The target was a putative acetyltransferase from Planctomycetes bacterium Pla163.

Target sequence: MHEPSHVIRTVRPATVEDALAICELHVAAWQRAYRGIVPDRVLEALTVESKLEQRRALLAAGERTNLVAERGGAVIGWSAFGPGRDDDAGGAGELYAIYVHPDHWRGGAGRALLVASEAGLAEEGYGRATLWVLRDNVRTRAFYEAGGWRADGTGTEHVFDGAAVPSVRYARTLVSGQGRPSPTDAPSTRP

Starting minibinder sequence: MIEFYPKMKGLIVKAIDIGDFTVYLFKLEDGTVYFLVEKNGKFILSKEIKEEEIEEELEKVKKLK

Computed backbone of the complex, before any changes:
Amino acid sequence: MHEPSHVIRTVRPATVEDALAICELHVAAWQRAYRGIVPDRVLEALTVESKLEQRRALLAAGERTNLVAERGGAVIGWSAFGPGRDDDAGGAGELYAIYVHPDHWRGGAGRALLVASEAGLAEEGYGRATLWVLRDNVRTRAFYEAGGWRADGTGTEHVFDGAAVPSVRYARTLVSGQGRPSPTDAPSTRP
Amino acid sequence: MIEFYPKMKGLIVKAIDIGDFTVYLFKLEDGTVYFLVEKNGKFILSKEIKEEEIEEELEKVKKLK
């Protein structure tokens, strides 16, 4: 039986057993997404081997929420979120990372991770969240904008091997009455 | 309108594509499911259902085409 109109993706909390798959998709996504934006030498130095033990330790510590997206039993995407780290973000939550293996781009896994991460941030008590995206990563900026995120006017630079790579911060409100549905009139006062 | 970010335990979300719609199922431990339907980047329906009602609700989404 085929089901071309029913593609099921599951987003769930990551476990330590997901560390290898997360590292594999993370390296692959960086090397594909950031070609021409981050210096090639930085991208070519990335290896799964260099990241794996740190990833295992971070997942075992449980200090941040990590989600994985599965399709057909395979882990194809990963996100991480938690407390905001920027002094000027007013106590907002932060989406630290969202990546999908390049072979699975345009399959909805990124959107599913974003929706689940927003729900997770709201469950942790945040009424607003921020994220950073490389300025020249036009595709990813469009992805966030389509999801209701907007640049908040804040920028910075990240230096990779002597090259400055500009980043922009995006933000959105997480309380009910916001997001993609048409809200009512009164502004929400539910924190 | 829609209460977009429900209170959840055991953050498990299934995303199911049905034609031009994507359905998100946010499952809670007590068997409650938040059933959200998205079309063209917009959430157009949100309701609380029971886990055993999922298939019936998915069939209703199929009929929206």
């Amino acid at each position: 039986m085929h089901e071309p109109s029913h593609v099921i993706r599951t987003v769930r909390p990551a476990t330590v057993e997901d560390a290898l798959a997360i590292c594999e998709l993370h390296v692959a996504a960086w090397q594909r997404a950031y070609r021409g934006i981050v210096p090639d030498r930085v991208l070519e130095a990335l290896t799964v081997e260099s990241k794996l033990e740190q990833r295992r330790a971070l997942l075992a510590a449980g200090e941040r929420t990590n989600l994985v997206a599965e399709r057909g039993g395979a882990v194809i995407g990963w996100s991480a979120f938690g407390p905001g780290r920027d002094d000027d973000a007013g106590g907002a939550g932060e989406l630290y990372a969202i990546y999908v293996h390049p072979d699975h781009w345009r399959g909805g896994a990124g959107r599913a991770l974003l929706v689940a991460s927003e729900a997770g941030l709201a469950e942790e008590g945040y009424g607003r969240a921020t994220l950073w995206v490389l300025r020249d990563n036009v595709r990813t900026r469009a992805f966030y904008e389509a999801g209701g995120w907007r640049a908040d006017g804040t920028g910075t630079e990240h230096v990779f091997d002597g090259a400055a790579v500009p980043s922009v911060r995006y933000a959105r409100t997480l309380v009910s009455g916001q997001g993609r549905p048409s809200p009512t009139d009164a502004p929400s006062t539910r924190p | 309108m829609i209460e977009f970010y429900p209170k959840m335990k055991g953050l498990i979300v299934k995303a199911i594509d049905i034609g031009d719609f994507t359905v998100y199922l946010f499952k809670l431990e007590d068997g409650t499911v938040y059933f959200l339907v998205e079309k063209n980047g917009k959430f157009i329906l949100s309701k609380e259902i029971k886990e055993e009602e999922i298939e019936e609700e998915l069939e209703k989404v199929k009929k929206l085409k």

All structures and effects on binding described here were computed rather than measured, and they may be mistaken.

The first candidate carried K62R, in the binder's helix. With the starting sequence as the baseline, the mutation kept predicted affinity about level. The lysine had formed a hydrogen bond with target H6 and rested against it, whereas the arginine found no lasting partner. Elsewhere, binder K7 came into contact with target E123. The H6 interaction may have been worth little, or the new contact may have offset its loss. The starting design remained the parent sequence.

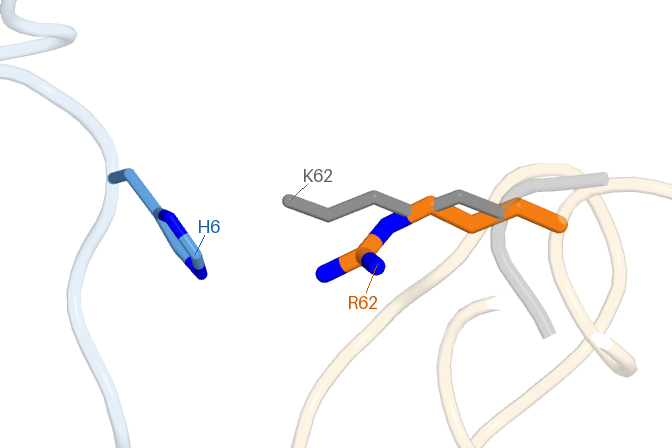
K62R is shown near target H6, with the old side chain in gray, the new one in orange and target residues in blue. Throughout, dashed lines are the polar contacts of just the one model drawn; the text counts only contacts that most of the models share.

Given F43L, in the binder's fourth strand, predicted binding dropped steeply. The phenylalanine had lain against V115, on a helix of the target, and with leucine in its place the binder could not be positioned reliably. Leucine is also hydrophobic, but it is smaller and has no flat face, which suggested that the site depended on the reach or shape of the ring. F43 was retained.

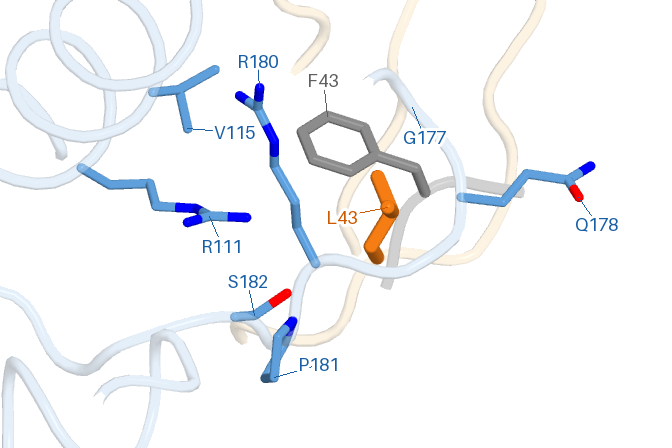
F43L is shown with target residues including R111, V115 and Q178.

Once A15L was made in the binder's first strand, the modelled interaction was severely undermined. A15 had joined target R9 through backbone hydrogen bonding, pairing a strand of one protein with a strand of the other, and had also nestled against that residue. The leucine variant yielded no dependable arrangement of the complex. Paired strands hold their side chains at a fixed distance from the partner, so a site suited to a methyl group may have had no room for more. The alanine stayed.

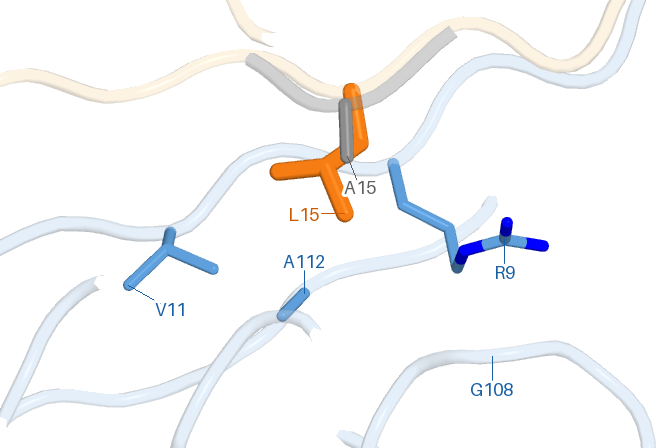
A15L is shown with target R9, V11, G108 and A112.

The binder was next altered by G41F, in the loop before its fourth strand, and its predicted grip on the target was thereby tightened. Glycine, having no side chain, had only grazed target R111 and A146. The phenylalanine settled against A146, and binder K7 also gained contact with target E123. The ring probably helped by covering a small nonpolar surface that glycine had left largely unused. This candidate became the parent sequence.

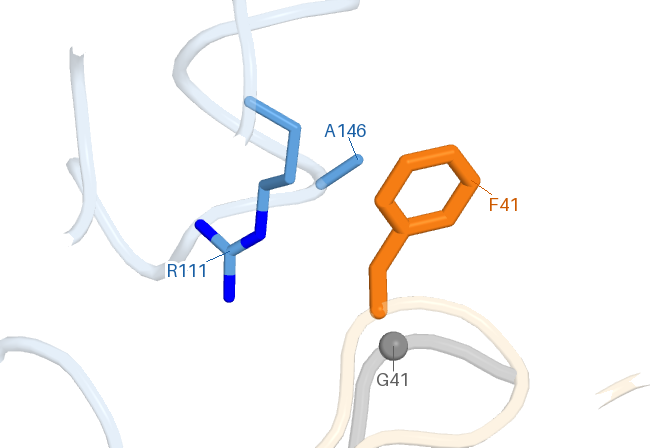
G41F is shown with target R111 and A146.

In the presence of L11Q, in the loop leading into the binder's first strand, computed binding appeared diminished. The leucine had sat against target L67 and G120, while the glutamine made no persistent contact. The binder shifted, and its K7, M8 and V13 lost their respective contacts with target E123, A119 and A116. A polar amide is poorly suited to a hydrophobic patch, and the wider losses suggested that L11 helped seat this whole stretch of chain. The mutation was dropped.

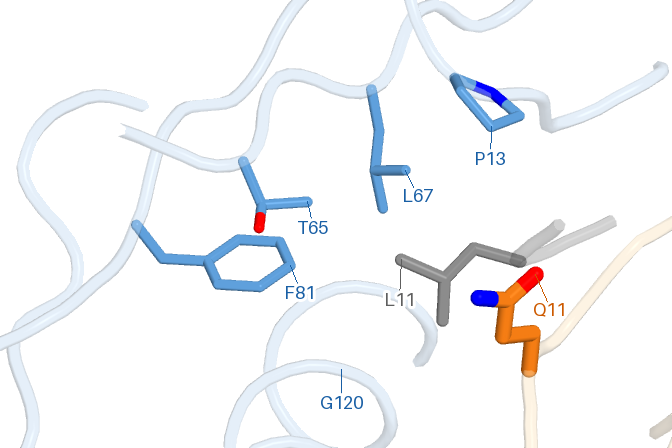
L11Q is shown with target residues including L67, F81 and G120.

Another candidate combined A15E with L45K, in the binder's first and fourth strands. Relative to the parent sequence, the pair lowered predicted affinity sharply. No trustworthy complex emerged to replace the one in which A15 paired with target R9; L45 had made no regular contact with the target. A glutamate near an arginine might seem attractive, but like leucine it is much larger than alanine. Crowding at position 15 would fit both results, although an effect of L45K, perhaps on the binder's own fold, could not be excluded. Neither mutation was kept.

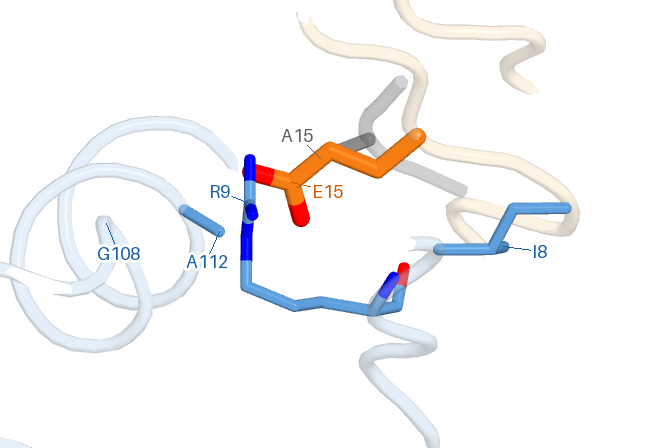
A15E is shown with the variant laid onto the earlier design's pose, beside target I8, R9, G108 and A112.

With Y5L, in the binder's N-terminal loop, predicted binding fell. The tyrosine had hydrogen-bonded to target E118 and Q178 and had lain against both, as well as A119 and A122. Leucine, which has neither the hydroxyl nor the ring, maintained none of these contacts. The binder moved, and its L11 came away from target L67. The mutation appeared to give up the tyrosine's interactions without supplying anything in return, and the parent sequence was unchanged.

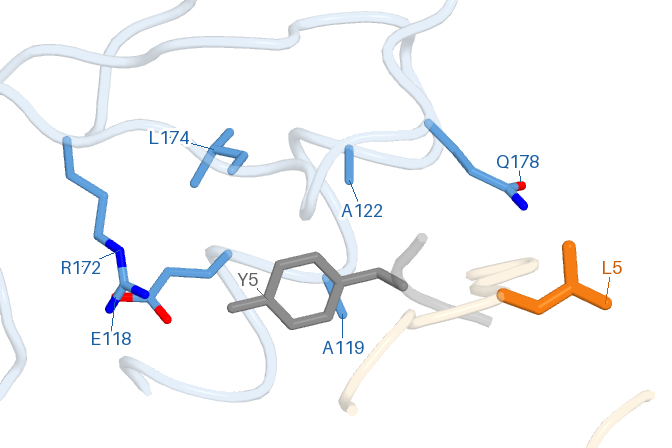
Y5L is shown with target residues including E118, A119, A122 and Q178.

When F43L was made again, now in the parent sequence containing F41, the modelled interaction was greatly weakened. Here F43 had contacted target Q178 as well as V115, and the leucine variant once more lacked a credible placement. The added ring at binder position 41 evidently could not substitute for the one at 43, which was kept.

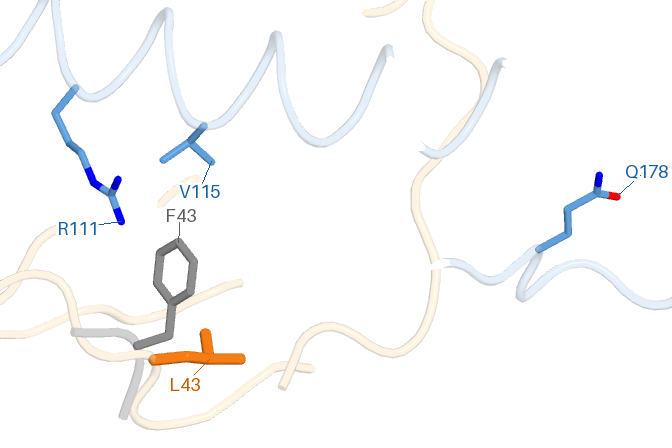
F43L is shown with target R111, V115 and Q178.

The mutation D17M, in the binder's first strand, loosened its predicted hold on the target considerably. The aspartate had formed a salt bridge with target R9, and with methionine the position of the binder became uncertain. A neutral side chain cannot balance the arginine's positive charge, so the ion pair was probably an important anchor for this end of the strand. D17 was retained.

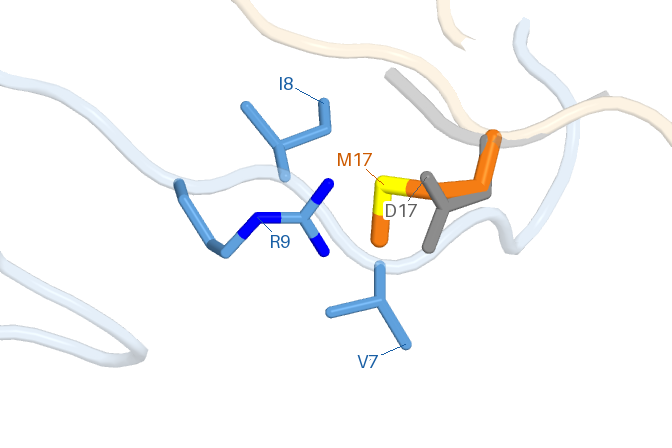
D17M is shown with the variant laid onto the earlier design's pose, beside target V7, I8 and R9.

In the presence of Y5P and E55D, in the binder's N-terminal loop and helix, computed binding appeared greatly enhanced. The proline gave up the tyrosine's hydrogen bonds to target E118 and Q178 and only brushed target A119 and S176. However, binder F4 now lay against target E118 and A119, both formerly covered by the tyrosine, and binder M8 met target E123 as K7 withdrew from it. D55 touched target M1, whereas E55 had lacked a regular partner.

Proline restricts the backbone and may have arranged the loop so that F4 could take over the site, which the leucine at position 5 had not achieved. Because the mutations came together, the gain could not be assigned to either alone. Both entered the parent sequence.

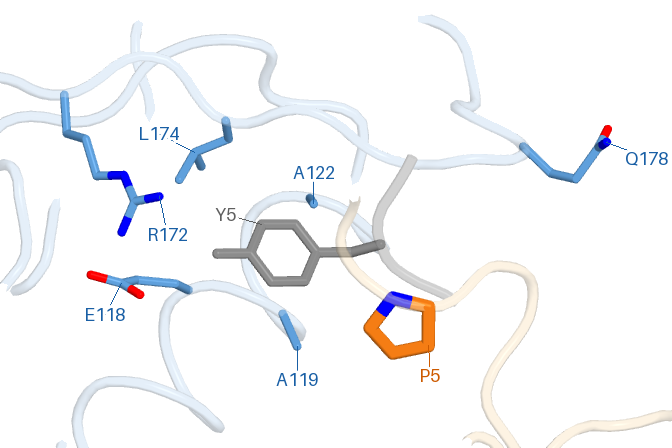
Y5P is shown with target residues including E118, A119, A122 and Q178.

Against this new baseline, K7N, in the same binder loop, raised predicted affinity. The lysine had been only marginally in touch with target E123, while the asparagine variant formed a hydrogen bond to it involving the backbone. Binder E29 also ceased to lie close to E123, removing an encounter between negative charges. Either change could have explained why a neutral residue served better than a lysine, despite the nearby glutamate. K7N was carried forward.

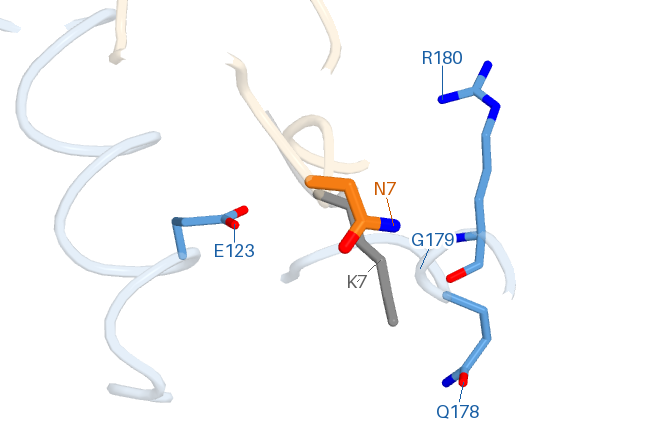
K7N is shown with target E123, Q178, G179 and R180.

Predicted binding stayed roughly level given I16M, in the binder's first strand. The isoleucine had leaned on target H6, whereas the methionine only skimmed target V7 and R9. Binder M1 meanwhile gained contact with target V175. Position 16 seemed more tolerant than its neighbours on either side, though the new contact may have masked a small loss. The parent sequence kept I16.

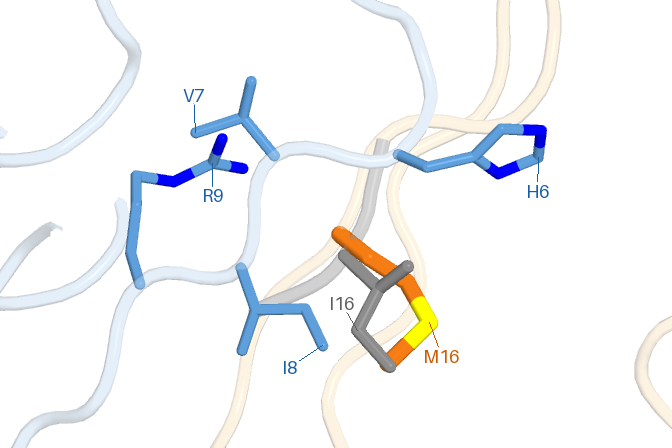
I16M is shown with target H6, V7, I8 and R9.

Once P5I and D17L were made together, in the binder's N-terminal loop and first strand, the modelled interaction was badly undermined. The proline's light contacts with target A119, E123 and S176 gave way to a faint one between isoleucine and target V175. L17 made a backbone hydrogen bond with target V7, but the salt bridge to R9 was gone. As the binder shifted, its F4 left target E118 and A119 and its E3 left target V175. New contacts from binder K9, I12 and I16 to target E123, A116 and I8, respectively, did not compensate. The result was consistent with a need for the charge at 17, the proline at 5, or both, and neither mutation was adopted.

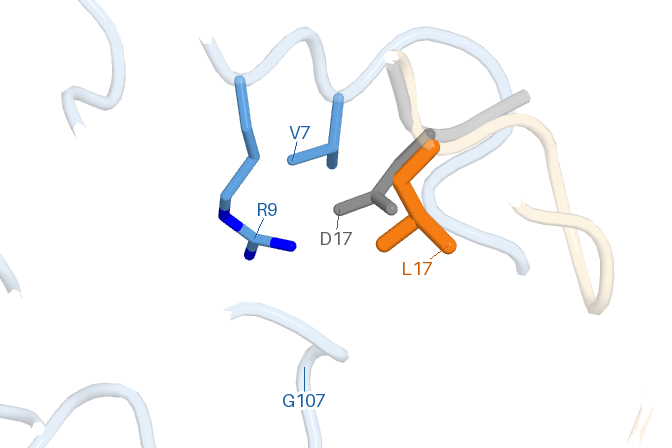
D17L is shown with the old binder laid onto the new pose, beside target V7, R9 and G107.

The binder's N-terminal loop was then altered by P6F and N7L, and its predicted grip was thereby much loosened. P6 had rested on target G177, and N7 had provided the hydrogen bond to target E123; both replacements merely grazed E123. Binder F4 lost target E118, and binder L11 lost target L67 and G120. The larger hydrophobic residues may have disturbed the loop shape that presented F4 and L11, although their separate effects were unknown. Both were discarded.

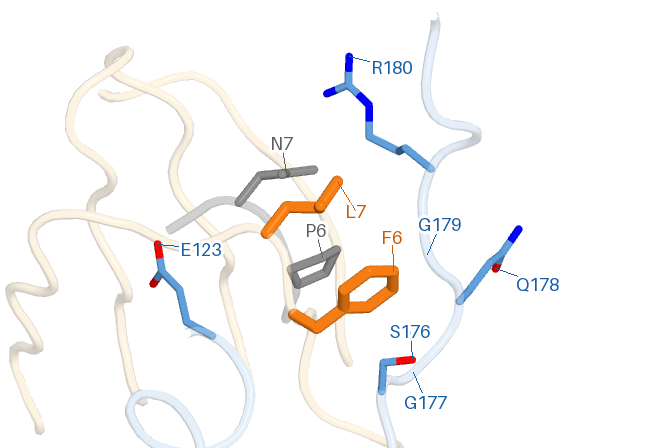
P6F and N7L are shown with target residues including E123, S176, G177 and Q178.

With L11A, computed binding appeared greatly diminished. The binder's leucine had reached target L67, F81 and G120, while the alanine made only slight contact with target V11, R12 and P13. Binder V13 also lost target A116, and binder I16 lost target H6. Taken with L11Q, this suggested that the site needed both nonpolar character and enough bulk to fill it. The leucine was kept.

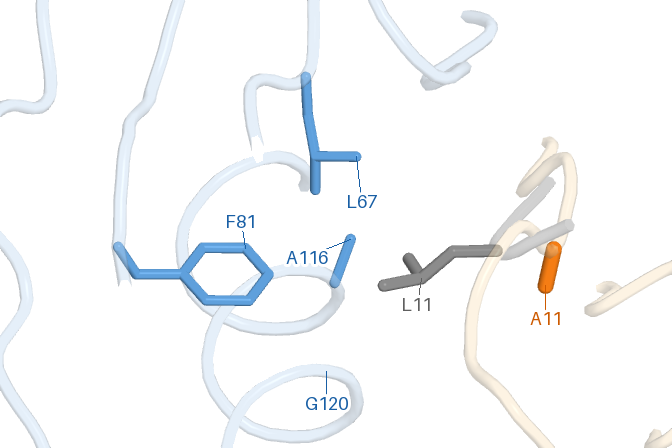
L11A is shown with target L67, F81, A116 and G120.

The best design overall was the K7N candidate, which also carried G41F, Y5P and E55D. It was predicted to bind far better than the starting design, and its interface was modelled with confidence.

Final sequence: MIEFPPNMKGLIVKAIDIGDFTVYLFKLEDGTVYFLVEKNFKFILSKEIKEEEIDEELEKVKKLK

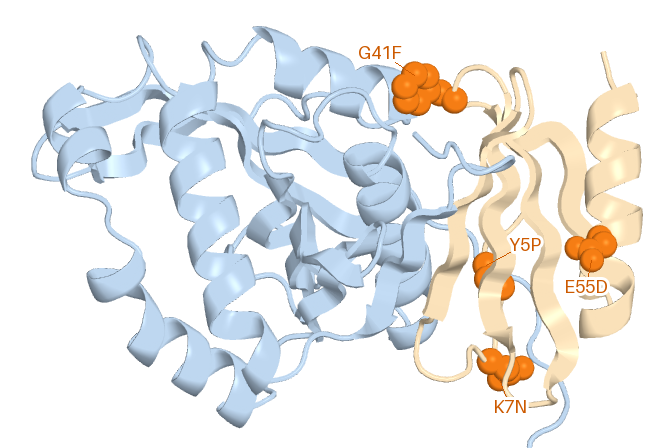
The whole final complex is shown with the target in pale blue, the binder in pale orange and the side chains that differ from the start as orange spheres.

For this target, the predictions favored a binder strand paired with the target's own, through backbone hydrogen bonds from V13 to target V11 and from A15 to target R9. A small side chain was preferred at position 15, and an acidic one at 17 to meet R9. Beside the strand, binder L11 supplied hydrophobic bulk against target L67, F81 and G120. Aromatic rings were favored at binder 43, on target V115, and at 41, on target R111 and A146. Binder Y24 and F26 covered target A112, V115 and A119, and binder E38 formed a salt bridge with target R111, though these three positions were never varied.

In the binder's N-terminal loop, the predictions favored prolines at 5 and 6, each judged only alongside another mutation, and asparagine at 7, by target E123. This arrangement placed binder F4 against target E118, A119 and R172, with its backbone bonded to target V175 and G177. Binder positions 16 and 62 each tolerated a conservative exchange. The changes to avoid, on these predictions, were a larger residue at 15, a neutral hydrophobic one at 17, a small or polar one at 11, leucine in place of the ring at 43, and bulky aliphatic or aromatic replacements across positions 5 to 7.